Engineer: How does a nanobody grip a site where greasy side chains lie among charged and polar ones? The target is UPF0270 protein PSPTO_1630 from Pseudomonas syringae pv. tomato.

Target sequence: MLIPYDQLEPDTLTRLIEDFVTREGTDNGDETPLQTRVLRVRHALTKGQAVIFFDLESQQCQLMLKHDVPKEFFD

Starting nanobody: QVQLVESGGGVVQPGRSLRLSCAASGFEGKILFMGWYRQAPGKQRELVARIFTRNGRINYADSVKGRFTISRDNSKNTMYLQMNSLKPEDTAVYYCAALAIERGSGIRIYWGQGTQVTVSS

Analyst: All structures and outcomes here come from computation, not experiment. Numbering is sequential along each chain, without an antibody scheme, and residues are the binder's unless marked as the target's.

Engineer: Should I prioritize Lys30→Arg + Leu32→Phe + Asn55→Ser + Arg108→Thr? In CDR1, Lys30 pairs with target Glu9 and Leu32 meets target Gln7 and Leu8. CDR2's Asn55 hydrogen-bonds target Gln7, while CDR3's Arg108 is peripheral.

Analyst: No, predicted binding falls sharply. No reliable complex emerges, so the cause is unclear.

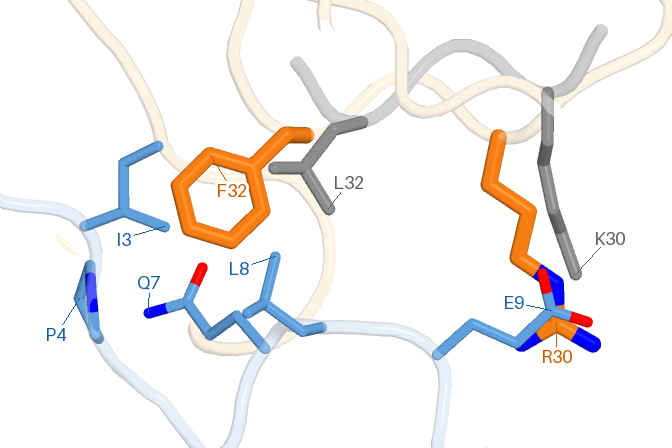
Leu32→Phe and Lys30→Arg near target Gln7, Leu8 and Glu9, with old side chains gray, new ones orange and target residues blue. Each close-up shows one of several predicted models, with close polar atoms joined by dashes; only those that persist from model to model count as bonds in the text.

Engineer: Is Lys30→Asn + Ile107→Met + Arg108→Thr + Ile109→Ala a help or a hindrance? Both CDR3 isoleucines lean on target Phe54, and Lys30 supplies that salt bridge.

Analyst: A predicted hindrance. The binder's placement is uncertain, though losing a charge pair and shrinking Ile109 could both contribute.

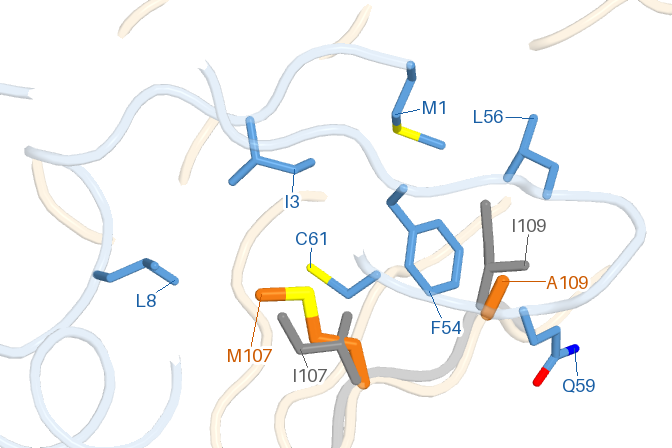
Ile107→Met and Ile109→Ala near target Ile3, Phe54 and Leu56.

Engineer: Would Arg54→Lys + Ser105→Thr + Ile107→Met make binding worse or better? CDR2's Arg54 touches target Gln7 and Glu9, Ile107 meets target Ile3 and Phe54, and Ser105 has no lasting partner.

Analyst: Better, as modelled, and this becomes the parent sequence. Lys54 hydrogen-bonds the backbone of target Asp6 and Leu8, while Met107 adds target Leu8 and Cys61. Flexible methionine may suit that hydrophobic patch. Lys30's salt bridge disappears, suggesting it is dispensable.

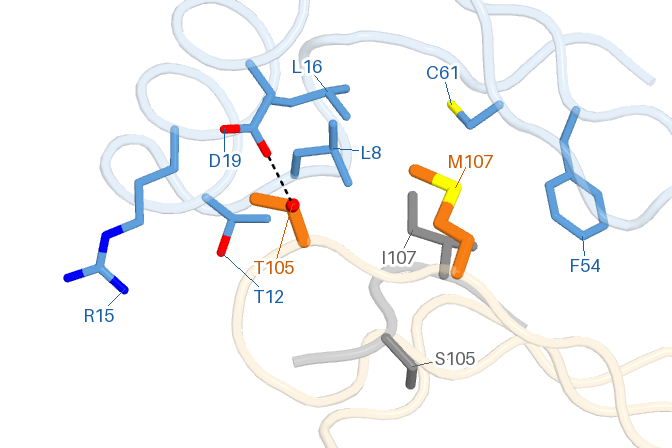
Ile107→Met and Ser105→Thr near target Leu8, Arg15, Phe54 and Cys61.

Engineer: Is Lys54→Arg + Ile101→Val + Arg108→Thr affinity-enhancing or affinity-reducing? Lys54 makes those backbone bonds, CDR3's Ile101 touches target Thr12, and Arg108 grazes target Gln59.

Analyst: Expected to be slightly reducing. The bond to target Leu8 goes, Val101 hardly reaches target Thr12, and Met107 leaves target Ile3. These small losses may add up.

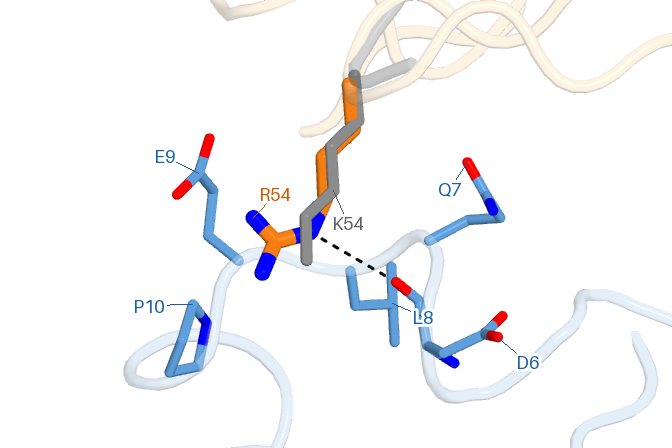
Lys54→Arg near target Asp6, Gln7 and Leu8.

Engineer: Does Leu99→Ile + Gly104→Tyr + Met107→Leu, all in CDR3, make the binder stick better? Leu99 and Met107 share target Phe54, while Gly104 has no stable contact.

Analyst: No, predicted binding is far worse. Leu107 misses target Leu8, Lys54 loses its bond there, and Ile101 leaves target Thr12. Ile99 gains target Met1, but altered branching may unsettle the loop.

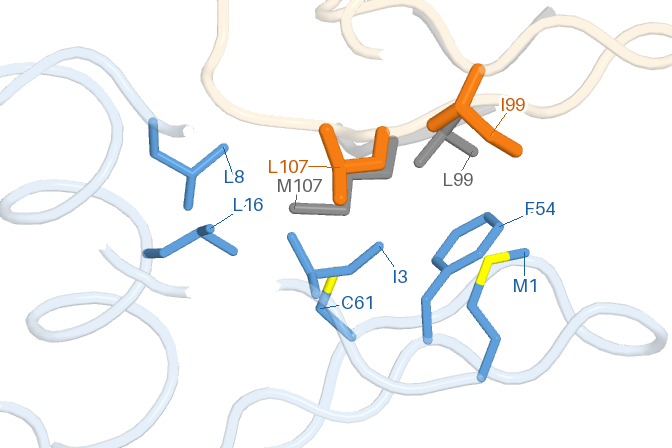
Met107→Leu and Leu99→Ile near target Met1, Leu8 and Phe54.

Engineer: What is expected from Phe52→Thr + Asn55→Ser + Leu99→Tyr? CDR2's Phe52 covers target Pro4 and Gln7, Asn55 bonds that glutamine, and Leu99 meets target Phe54.

Analyst: Greatly diminished binding is expected. Without a dependable structure, I can only suspect the lost ring at 52 or added bulk at 99.

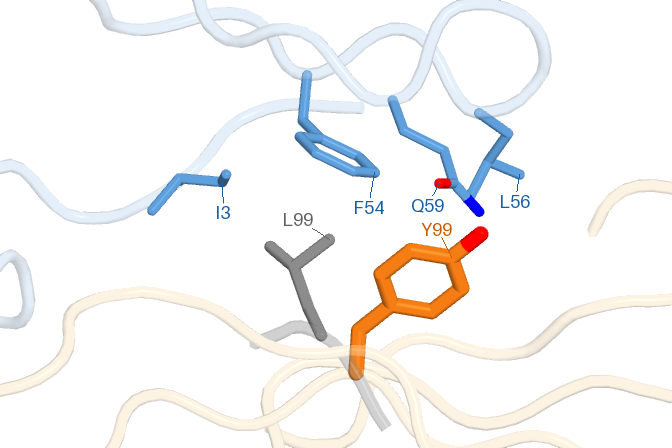
Leu99→Tyr near target Ile3, Phe54 and Leu56.

Engineer: Should I prioritize Asn55→Asp + Arg103→Ser + Thr105→Val? Only Asn55 has a consistent partner, target Gln7.

Analyst: No particular reason to, as predicted binding is about unchanged, and the parent sequence stays. Asp55 keeps the hydrogen bond, and Val105 meets target Arg15, Leu16 and Asp19. Extra contacts need not bring a net benefit.

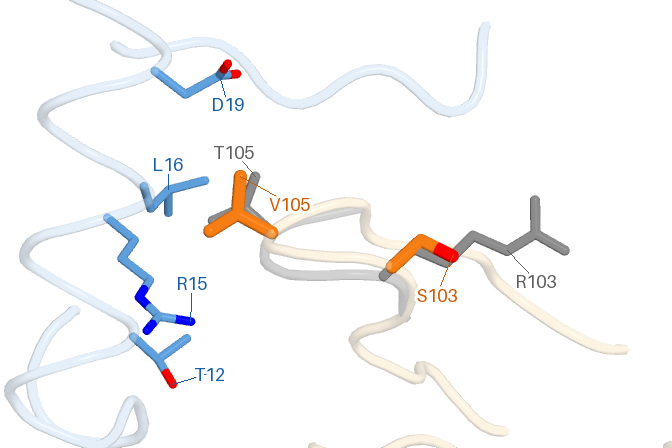
Thr105→Val and Arg103→Ser near target Arg15, Leu16 and Asp19.

Engineer: What is your verdict on Asn55→Asp + Ile101→Val + Arg103→Ser + Ile109→Met? Asn55 bonds target Gln7, Ile101 touches target Thr12, and Ile109 lies against target Phe54, Leu56 and Gln59.

Analyst: A predicted help, and all four carry forward. Met109 spans target Met1 and Leu56, with a backbone hydrogen bond to target Gln59. Its reach is a plausible cause, since the other mutations appear in neutral or slightly poorer variants, but it is not isolated.

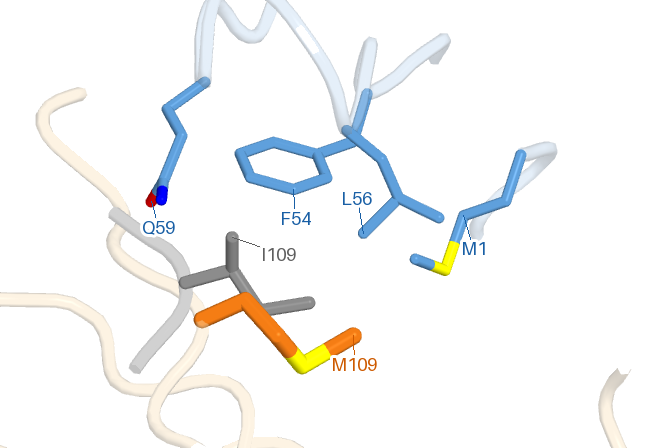
Ile109→Met near target Met1, Leu56 and Gln59.

Engineer: Would Glu28→Thr + Phe33→Leu + Thr53→Ser be worse or better? Only Phe33, in CDR1, has a regular partner, target Met1.

Analyst: Slightly better in the prediction, making this the parent sequence. Leu33 merely brushes target Met1 and the other two stay unengaged, so contacts do not explain the gain.

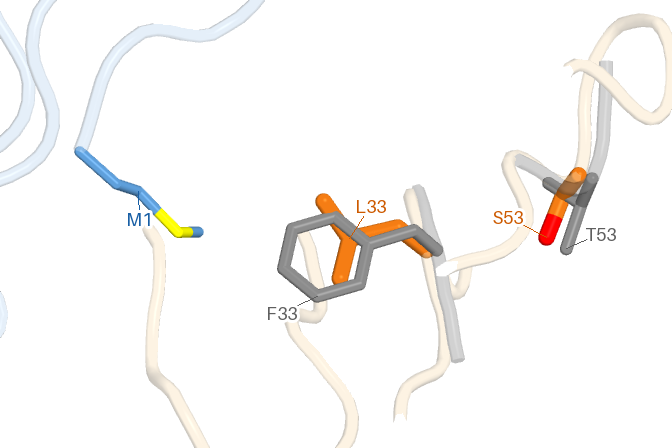
Phe33→Leu and Thr53→Ser with target Met1.

Engineer: Should Lys30→Thr + Leu33→Phe + Thr105→Val enhance or reduce affinity? Lys30 skims target Glu9, Leu33 skims target Met1, and Thr105 now rests on helical target Arg15 and Leu16.

Analyst: It is expected to reduce it. Val105 keeps those partners and Phe33 regains target Met1, but Leu32 leaves target Ile3 and Gln7, and Arg50 loses its bond to target Leu2's backbone. The larger ring may displace its neighbours.

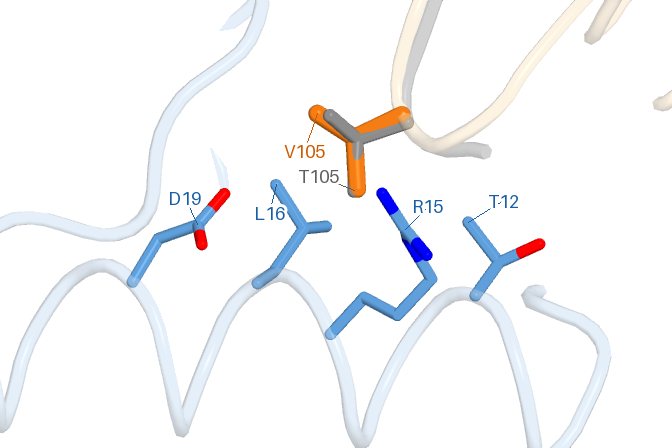
Thr105→Val near target Arg15 and Leu16.

Engineer: Does Ala100→Leu + Glu102→Leu + Gly106→Asn tighten binding? None of these CDR3 residues consistently touches the target.

Analyst: Yes, modelled binding improves, and all three are kept. They still make no lasting contact, but Gly104's backbone now hydrogen-bonds target Thr12. Perhaps the loop is better shaped, or shedding a negative charge suits this acidic target.

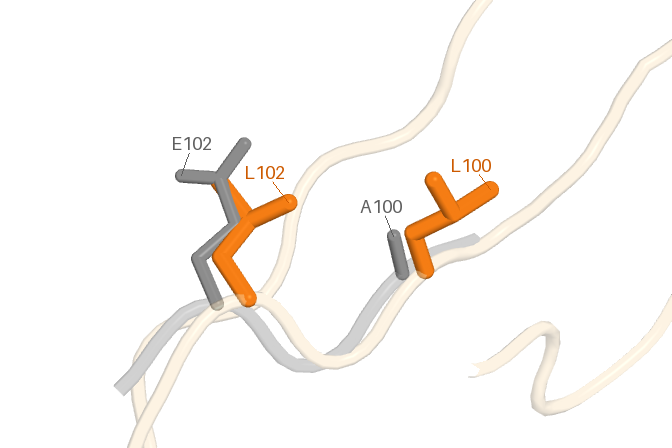
Ala100→Leu and Glu102→Leu, with no target residue close enough to draw.

Engineer: What outcome is expected for Lys30→Arg + Leu99→Tyr + Gly104→Leu + Thr105→Tyr? Lys30 grazes target Glu9, Leu99 meets target Met1 and Phe54, and the other two hold the target helix.

Analyst: Much weaker predicted binding. Arg30 pairs with target Glu9, Tyr99 adds target Ile3, and Leu104 spreads along the helix. However, Met107 loses target Phe54, and Leu32 loses target Ile3 and Leu8. The added bulk may pry apart these hydrophobic contacts.

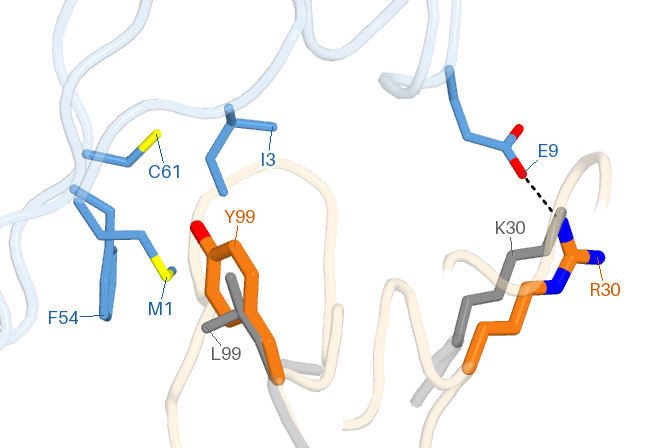
Leu99→Tyr and Lys30→Arg near target Met1, Ile3, Glu9 and Phe54.

Engineer: Does Asp55→Asn + Thr105→Pro + Arg108→Thr deserve priority? Asp55 bonds target Gln7, Thr105 meets target Arg15 and Leu16, and Arg108 brushes target Phe54 and Gln59.

Analyst: No, computed binding falls. Those contacts all persist and so offer no explanation, though proline might strain the loop.

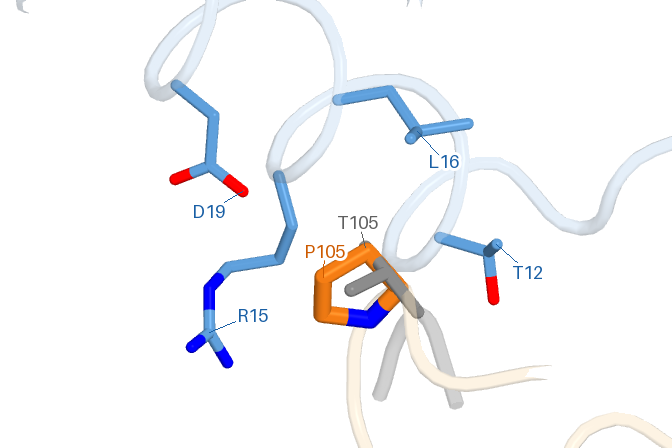
Thr105→Pro near target Arg15 and Leu16.

Engineer: Is Lys30→Tyr + Phe52→Thr + Arg108→Thr a help, a hindrance or neither? Phe52 covers target Pro4 and Gln7, while the others touch only lightly.

Analyst: A hindrance, by prediction. Tyr30 hydrogen-bonds target Glu9 and Thr12, and Thr52 bonds target Gln7 but abandons target Pro4. Arg50 and Gly104 lose their hydrogen bonds. New polar contacts may be poor compensation for an aromatic ring against proline.

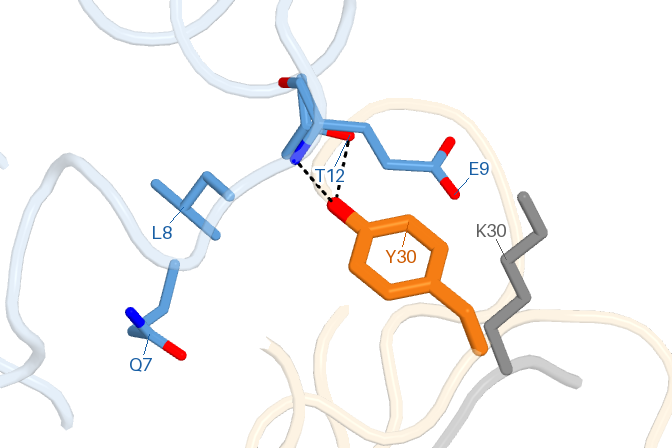
Lys30→Tyr near target Glu9 and Thr12.

Engineer: Would Lys54→Arg + Asp55→Asn + Arg108→Thr bind worse or better? Lys54 bonds target Asp6's backbone, Asp55 bonds target Gln7, and Arg108 remains peripheral.

Analyst: Worse, as modelled. Arg54 adds a salt bridge to target Glu9, but Arg57 loses its own to target Asp6, and the Arg50 and Gly104 hydrogen bonds go. The bulkier arginine may disturb this polar network.

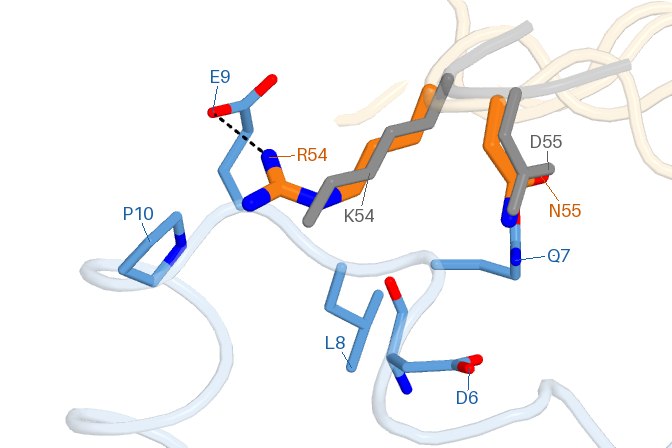
Lys54→Arg and Asp55→Asn near target Asp6, Gln7 and Glu9.

Engineer: Is Asp55→Ser + Leu99→Ile + Met107→Tyr enhancing or reducing? Asp55 holds target Gln7, Leu99 meets target Met1 and Phe54, and Met107 meets target Phe54 and Cys61.

Analyst: Expected to be strongly reducing. No trustworthy arrangement emerges, so crowding around target Phe54 is only a guess.

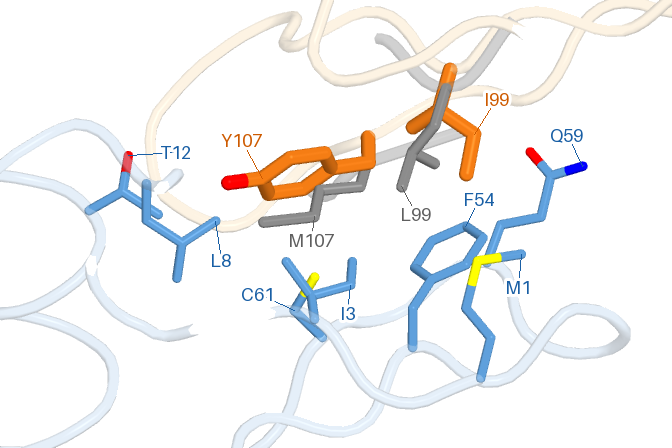
Met107→Tyr and Leu99→Ile near target Met1, Phe54 and Cys61.

Engineer: Which design comes out best, and what does this target want?

Analyst: The parent sequence that includes Ala100→Leu + Glu102→Leu + Gly106→Asn. It is predicted to bind far better than the start, with a confidently modelled interface.

Final sequence: QVQLVESGGGVVQPGRSLRLSCAASGFTGKILLMGWYRQAPGKQRELVARIFSKDGRINYADSVKGRFTISRDNSKNTMYLQMNSLKPEDTAVYYCAALLVLSGTNMRMYWGQGTQVTVSS

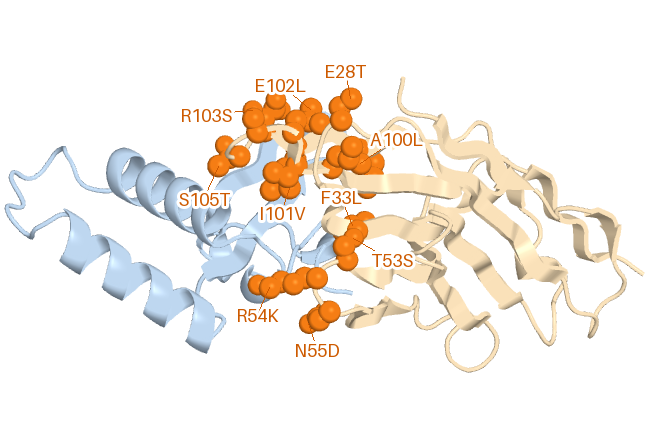
The final complex, with the target pale blue, the binder pale orange and side chains that differ from the start as orange spheres.

Analyst: The predictions favor pliable, nonaromatic hydrophobic residues around target Phe54, namely Leu99, Met107 and Met109. They also favor Leu32 against target Ile3, Gln7 and Leu8, and aromatic Phe52 over target Pro4.

The polar positions need hydrogen-bonding partners: Arg50 and Lys54 for the target backbone, Asp55 for target Gln7, and positively charged Arg57 for target Asp6. Compact Gly104 and Thr105 fit against the target helix.

Every variant replacing Leu99 fares far worse, and those introducing Thr52, Ser55 or Thr108, or restoring Arg54, all lose ground. Mutations always come in groups, so individual blame is tentative. Above all, the predictions argue against bulk that gains new contacts at the expense of the hydrophobic centre.